# Fitting a nanobody to a phosphopantetheine-binding protein

The binder covers a mostly helical surface of a phosphopantetheine-binding protein from Streptomyces, where exposed hydrophobic side chains lie among acidic ones. It is a nanobody, a single antibody domain with three binding loops, CDR1 to CDR3. Every structure and binding outcome here is computed, and nothing has been measured.

Target sequence: MNQFQKVITDVLSDHFKVDRQLIHSDATFADIRFDSLVLVELALVLENELDIRVADGELRDHMTIAEAAELVAAKKAVL

Starting nanobody: QVQLQESGGGLVQAGGSLRLSCKASGIIFSIAFMTWYRQAPGKERELVALIKTDGSSKTVDSVKGRFTISRDNVQNTVYLEMNNLKPEDTAVYYCNAYVRSSRRFYWGQGTQVTVSS

Predicted complex (target, then binder):
Amino acid sequence: MNQFQKVITDVLSDHFKVDRQLIHSDATFADIRFDSLVLVELALVLENELDIRVADGELRDHMTIAEAAELVAAKKAVL
Amino acid sequence: QVQLQESGGGLVQAGGSLRLSCKASGIIFSIAFMTWYRQAPGKERELVALIKTDGSSKTVDSVKGRFTISRDNVQNTVYLEMNNLKPEDTAVYYCNAYVRSSRRFYWGQGTQVTVSS
Repeated sequence: MNQFQKVITDVLSDHFKVDRQLIHSDATFADIRFDSLVLVELALVLENELDIRVADGELRDHMTIAEAAELVAAKKAVL
Repeated sequence: QVQLQESGGGLVQAGGSLRLSCKASGIIFSIAFMTWYRQAPGKERELVALIKTDGSSKTVDSVKGRFTISRDNVQNTVYLEMNNLKPEDTAVYYCNAYVRSSRRFYWGQGTQVTVSS
């Protein structure tokens, strides 16, 4: 598990007010009822927090929290 | 210095309409993602609508078909057209800008919308 899963979990809880007991590695964004509006905003928040670029459509509702953490880790690795 | 100035709020009866404006200065408006949030008394702030730099927009389901977000890149202004207002729409509405080149969020001070039943 990479360190970015903790960052994403904190953003989901603190900014988006998701109940922490719903936030686990295998949960999808659809499981926490994120739609396309919320996913666009999540991408912008992650760009702000992590100094990365998240392109439109890179965060998908079927992605898990763990998969999103891997995406972020890959972006930080190339910086 | 970045400033976002909301206007157009007020008191309106249920079923009524209001148009909120947010004029931006100190940013390159054409490259900003513009968002409306609202916060009702005793509740968490929530997303209402977002408009991207290309003019494509998204709204939260609870206001879909009633609220429309738009932007005027000449006047550096984002709008929220609110129709068929309900008492549950009562909140302070905040304009928010995300400037991708700086990766910064900017907030307005808010405008009160009160919908009486």

Numbering is sequential along each chain, with no antibody scheme. Mutations are always in the nanobody, and target residues are marked as such.

At the start, framework residue L47 lies against target L37, V38 and E41, and Y37 hydrogen-bonds to that glutamate. F33, Y98 and F105 gather around target L44, while CDR3 arginines pair with target E47 and D51. Each variant is built on the running best and compared with it.

## CDR3 and the CDR1 edge

Q: What does Y98N do in CDR3?

A: Predicted affinity decreases, and the starting design remains the running best. Y98 rests on target L44 and hydrogen-bonds to target E47, whereas the variant has no reliable placement. Asparagine can form hydrogen bonds too, but probably lacks the reach and ring surface this site uses.

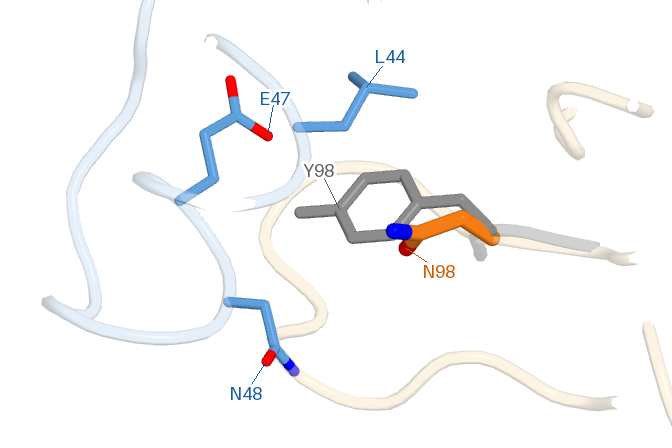
Y98N overlaid on the earlier pose near target L44, E47 and N48, with the old side chain gray, the new one orange and target residues blue. Each close-up shows one of several predicted models, with close polar atoms joined by dashes; the text counts only contacts that most of the models share.

Q: How do I28T in CDR1 and S56T in CDR2 fare?

A: The prediction is essentially unchanged, so neither is kept. Neither position holds a steady contact with the target before or after, which fits the lack of effect.

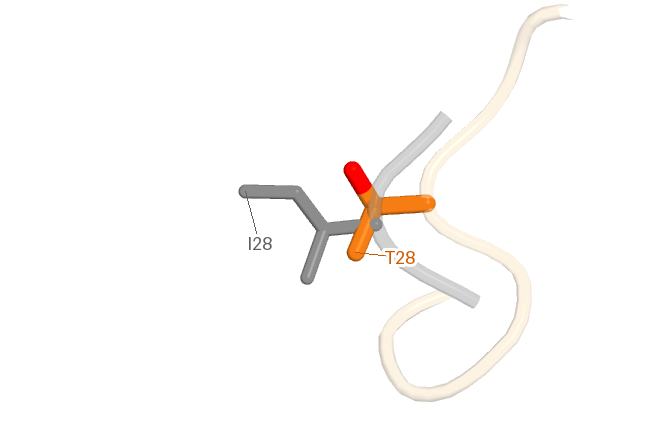
I28T, with no target residue near enough to draw.

Q: What follows from A32S in CDR1 with R103M in CDR3?

A: This variant comes out ahead in the prediction and becomes the running best. M103 gives up arginine's salt bridge to target D51, but still lies against target E47 and D51 and keeps the backbone hydrogen bond to target N48. Position 32 makes no lasting contact either way. The salt bridge appears dispensable, though the contacts do not explain the gain.

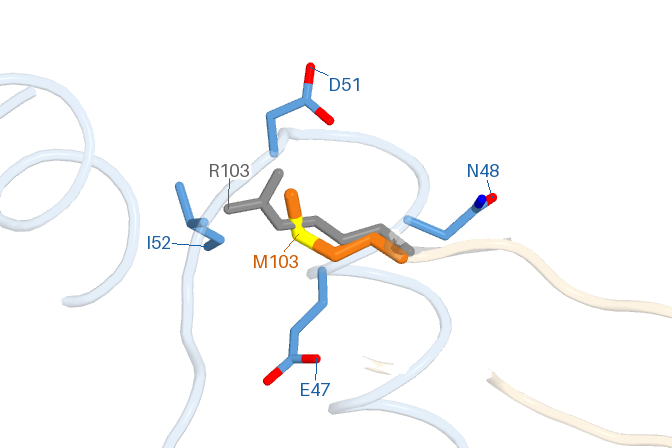
R103M beside target E47, N48 and D51.

Q: What happens with I28T and F29S, both in CDR1?

A: Predicted affinity increases greatly, and both are carried forward. Neither position steadily touches the target, old or new, but the nanobody shifts. S32 gains a hydrogen bond to target N48, and F33 trades target V40 for E41 and V45. E44 stops packing against target K17, and K52 leaves target V40.

Removing two hydrophobic side chains may let CDR1 settle differently. The earlier neutral result with I28T points toward F29S, but that mutation is never tested alone.

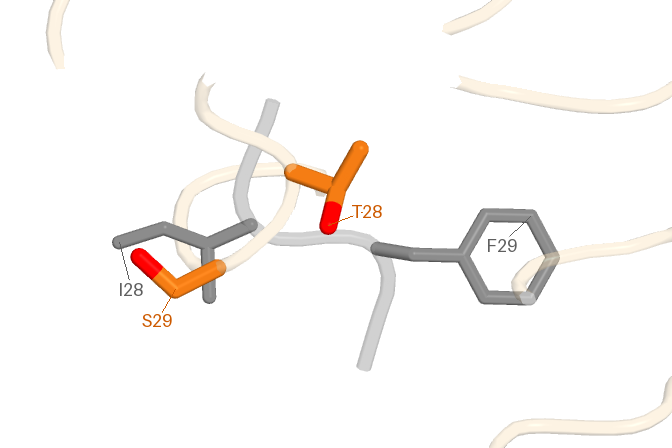
I28T and F29S, with the old binder overlaid on the new pose and no target residue near enough to draw.

Q: In this pose, what about S56T with M103R?

A: The calculation rates the variant about level, and the running best stands. Position 56 stays clear of the target. M103 now rests on target E49, while arginine only grazes target N48 and E49, so the restored charge seems to find no firm partner.

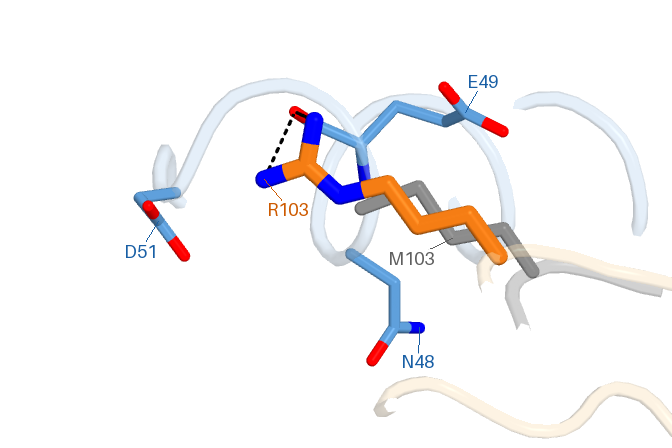
M103R near target N48, E49 and D51.

## The face over the target helix

Q: What comes of L50A and K52L in CDR2, with F105H in CDR3?

A: The variant falls far behind in the prediction and is dropped. L50 covers target V40, E41 and L44, but alanine only brushes V40 and L44. L52 keeps lysine's contact with target L44. The nanobody sits differently, with position 105 moving from target H15 and V45 to target L37 and a hydrogen bond with D35. Lost hydrophobic packing at 50 and 105 plausibly outweighs that bond.

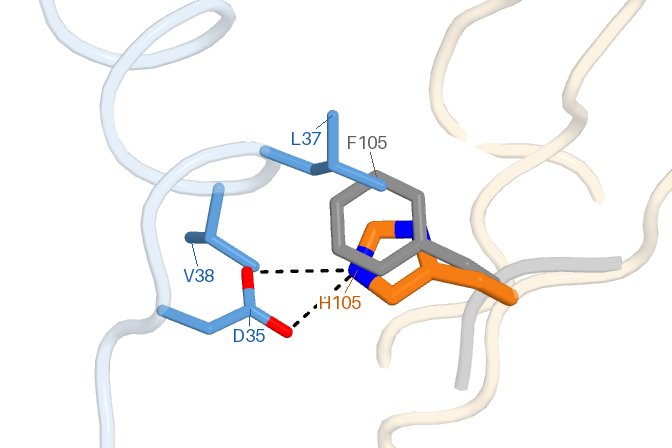
F105H near target D35, L37 and V38, with the old binder overlaid on the new pose.

Q: How does the design respond to S32A, F33K and R100K?

A: The calculation strongly disfavors them, and none is kept. In the running best, S32 and R100 hydrogen-bond to target N48, R100 pairs with target D51, and F33 spans target E41, L44 and V45. The variant finds no dependable pose. Alanine lacks the hydroxyl, lysine at 33 puts charge on a partly hydrophobic patch, and lysine at 100 offers fewer hydrogen-bonding options, so any of them could contribute.

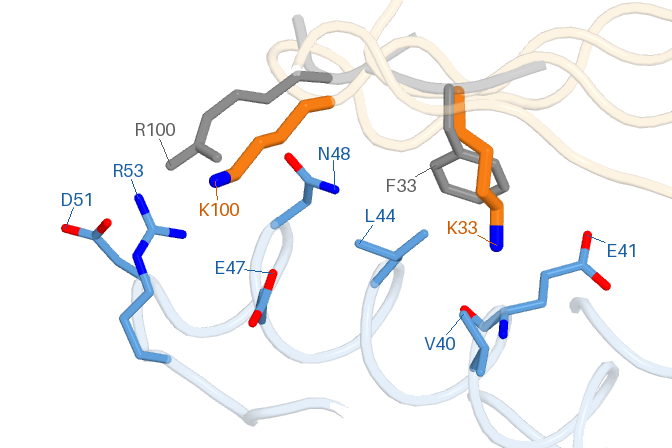
F33K and R100K overlaid on the earlier pose near target E41, L44, N48 and D51.

Q: What is the effect of L50F with N96D in CDR3?

A: Predicted affinity decreases sharply, leaving the running best in place. No convincing complex is modelled. Phenylalanine changes the shape that meets target V40, E41 and L44, and aspartate adds a negative charge where N96 skims target E41. Repulsion is a reasonable suspect, though the two effects cannot be separated.

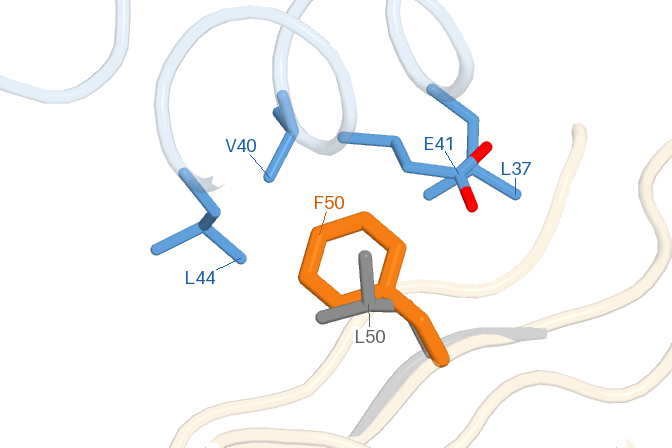
L50F overlaid on the earlier pose beside target L37, V40, E41 and L44.

Q: And T35Q in CDR1 with L50K?

A: This pair comes out far behind in the prediction and is set aside. T35 lightly touches target E41, L50 packs beside it, and the variant has no trustworthy pose. Although lysine could in principle pair with the glutamate, it would also bring charge against target V40 and L44, and the longer glutamine may add crowding.

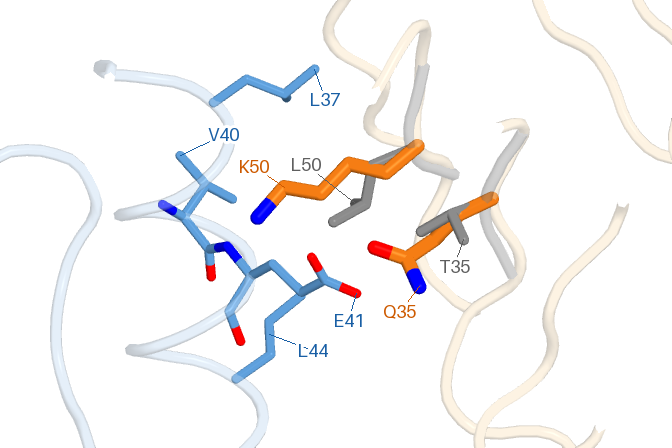
L50K and T35Q overlaid on the earlier pose near target V40, E41 and L44.

## CDR3 and its neighbors

Q: How do Y98W and F105Q perform together?

A: They are heavily disfavored by the calculation and go no further. Y98 lies on target V45 and N48 and hydrogen-bonds to target E49, while F105 covers target H15 and V45. The variant cannot be placed with confidence. Tryptophan adds bulk and lacks the hydroxyl, and glutamine is polar, so both may disturb the packing around target V45.

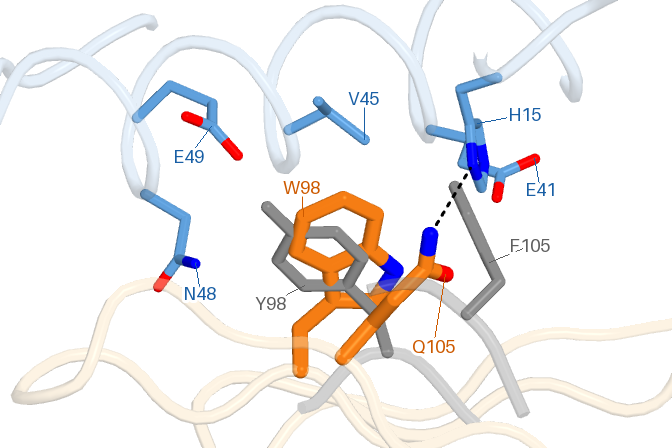
Y98W and F105Q beside target H15, V45, N48 and E49.

Q: What do S32M, M103Q and F105L bring?

A: Predicted affinity increases, making this the running best. M32 replaces serine's hydrogen bond with packing on target L44 and N48. Q103 stays against target E49, and L105 keeps target H15 but leaves V45.

Y98 also reaches target H15 and moves its hydrogen bond from target E49 to N48, to which R100 gains a backbone hydrogen bond. L47 loses touch with target E41. Fuller coverage of target L44 and N48 may explain the gain, but no single mutation can claim it.

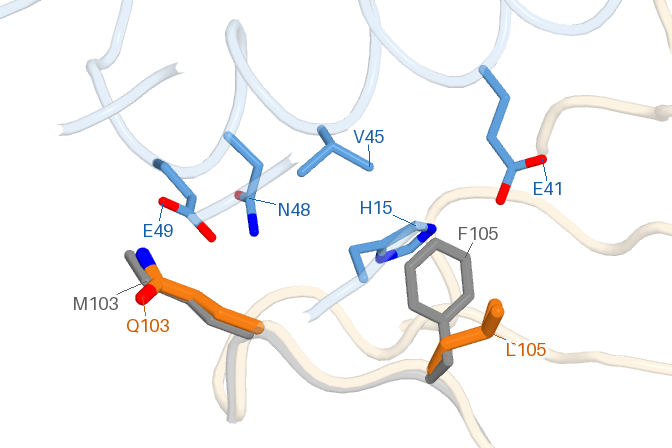
F105L and M103Q near target H15, V45, N48 and E49.

Q: Where do L50Y and Y98W lead?

A: The prediction puts them far behind, so the running best holds. L50's contacts with target V40, E41 and L44, and Y98's with target H15, V45 and N48, give way to an uncertain pose. Both replacements are larger and may fit poorly, although Y98W is again not tested alone.

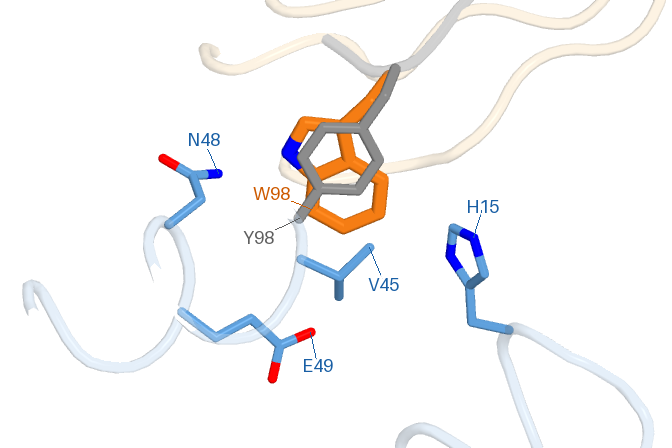
Y98W overlaid on the earlier pose near target H15, V45, N48 and E49.

Q: What results from L50F with L105P?

A: Predicted affinity decreases steeply, and both are discarded. No reliable pose emerges. Proline replaces the leucine resting on target H15 and restricts the backbone, which could distort CDR3, while phenylalanine again alters the surface facing target V40, E41 and L44.

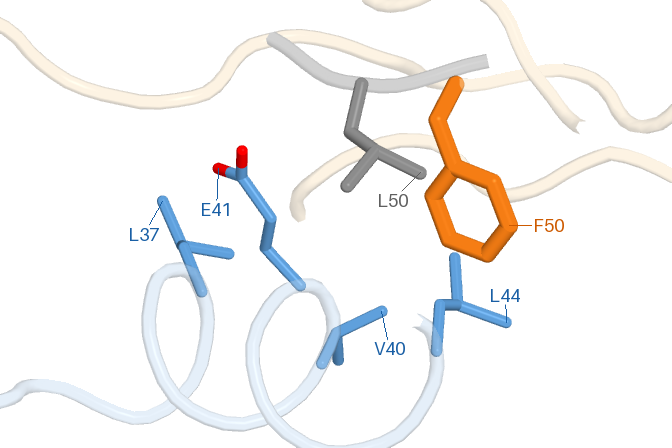
L50F beside target L37, V40, E41 and L44.

Q: What does L105M do by itself?

A: It is favored by the calculation and joins the running best. Methionine keeps the contact with target H15 and extends to target E41. L47 also regains that glutamate, while L50 loses target V40 and Y98 loses target H15. The mutation accounts for the gain, probably because a longer, flexible hydrophobic chain can span both target residues.

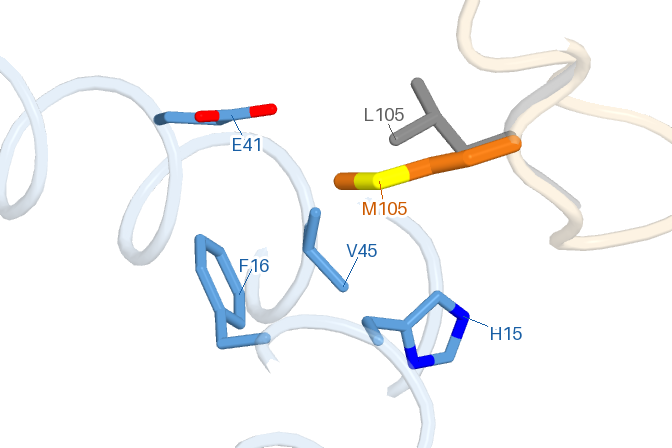
L105M among target H15, F16, E41 and V45.

## Around target E41

Q: How do F33N, L50H and M105H fare?

A: The calculation strongly disfavors the set, which is not kept. All three original side chains lie against target E41, with F33 and L50 also on target L44, and the variant has no settled pose. Polar replacements probably cannot supply this hydrophobic packing, even next to an acidic residue.

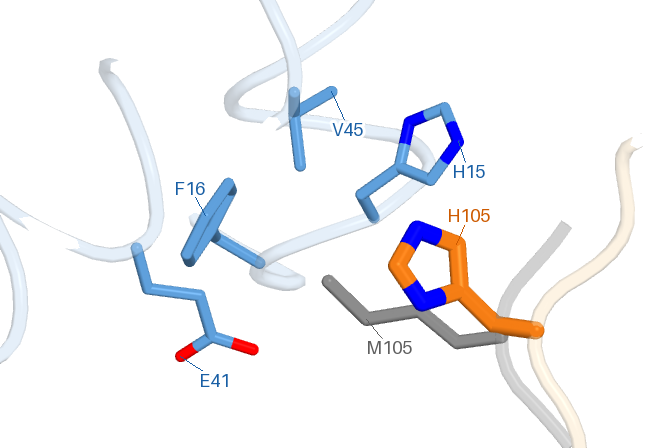
M105H overlaid on the earlier pose near target H15, F16, E41 and V45.

Q: What happens with N96K alone?

A: It comes out behind in the prediction, so N96 stays. Where asparagine only skims target E41, lysine forms a salt bridge. However, Y37 and L47 lose their packing on that glutamate, and R100 loses its packing on target N48. The new charge pair seems to cost more in fit than it returns.

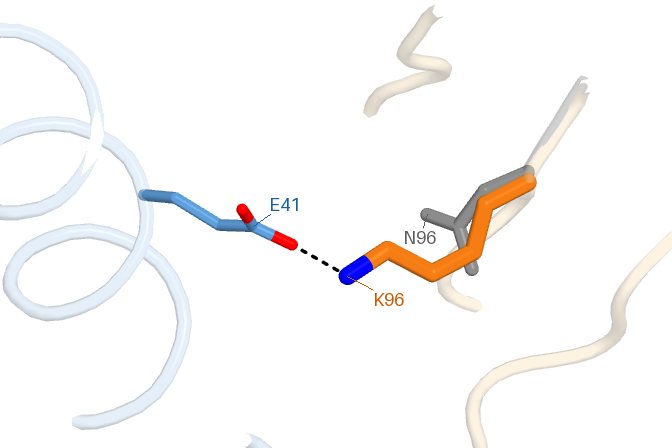
N96K beside target E41.

Q: What about F33W, T35Y and M105F?

A: Predicted affinity decreases by a wide margin, and the running best is unchanged. F33 and M105 pack against target E41 and T35 just reaches it, but the variant yields no credible pose. Earlier designs accommodate F105, so the likelier problem is bulk at 33 or 35, or the combined crowding.

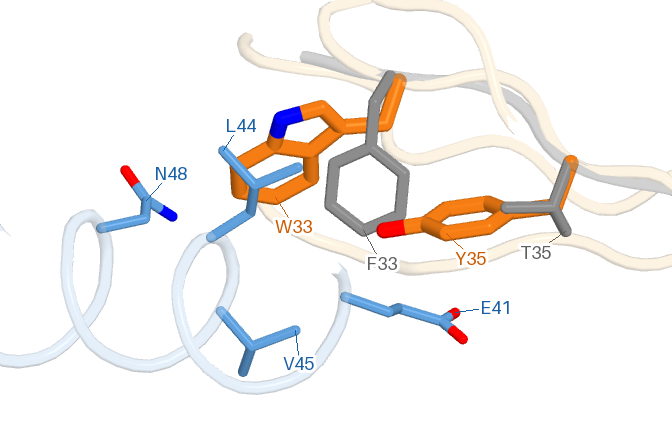
F33W and T35Y overlaid on the earlier pose near target E41, L44, V45 and N48.

Q: How do L50F and T59S in CDR2, with R104Q in CDR3, compare?

A: The variant is disfavored by the calculation and is not adopted. F50 keeps target E41 and reaches target L37 and V40, but leaves L44. Positions 59 and 104 remain in slight contact with target L37 and H15, respectively.

T35 gains packing and a hydrogen bond at target E41, and Y98 bonds to target E49. However, Y37 loses packing on target E41, and K58 loses both target V40 and its salt bridge to target D56. Phenylalanine can therefore fit at 50, though apparently at its neighbors' expense.

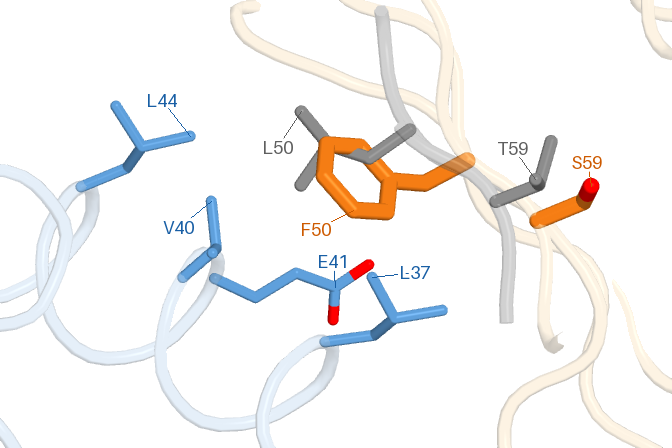
L50F and T59S near target L37, V40, E41 and L44.

## What this surface wants

The overall best is the variant made by L105M. It differs from the start by I28T, F29S, A32M, R103Q and F105M, comes out far ahead of it in the prediction, and has a confidently modelled interface.

Final nanobody: QVQLQESGGGLVQAGGSLRLSCKASGITSSIMFMTWYRQAPGKERELVALIKTDGSSKTVDSVKGRFTISRDNVQNTVYLEMNNLKPEDTAVYYCNAYVRSSQRMYWGQGTQVTVSS

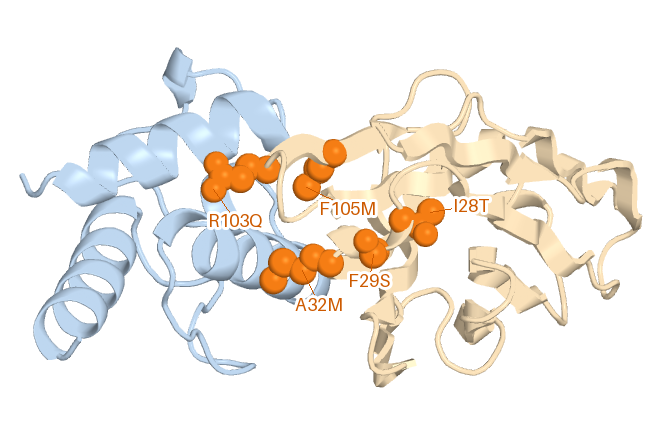
The whole final complex, with the target pale blue, the binder pale orange and side chains that differ from the start as orange spheres.

The predictions favor close hydrophobic packing around target E41, L44 and V45, supplied by F33, L50 and methionines at 32 and 105. M105 also reaches target H15, and L47 covers target L37 and V38. Tyrosines combine packing with hydrogen bonds, Y37 at target E41 and Y98 at target N48.

Polar side chains suit the rim. R100 and Q103 make backbone hydrogen bonds to target N48 and H15, K52 rests on target L44, and K58 pairs with target D56. The favored design also has small polar residues at 28 and 29, which seem to act indirectly.

The calculation disfavors asparagine at 98 and lysine at 96, despite the latter's salt bridge. Every variant that replaces F33 or L50, or puts a polar residue or proline at 105, also falls behind, though always with other mutations present. Even on this acidic surface, the predictions favor preserving the snug fit around target E41 over adding charge or bulk beside it.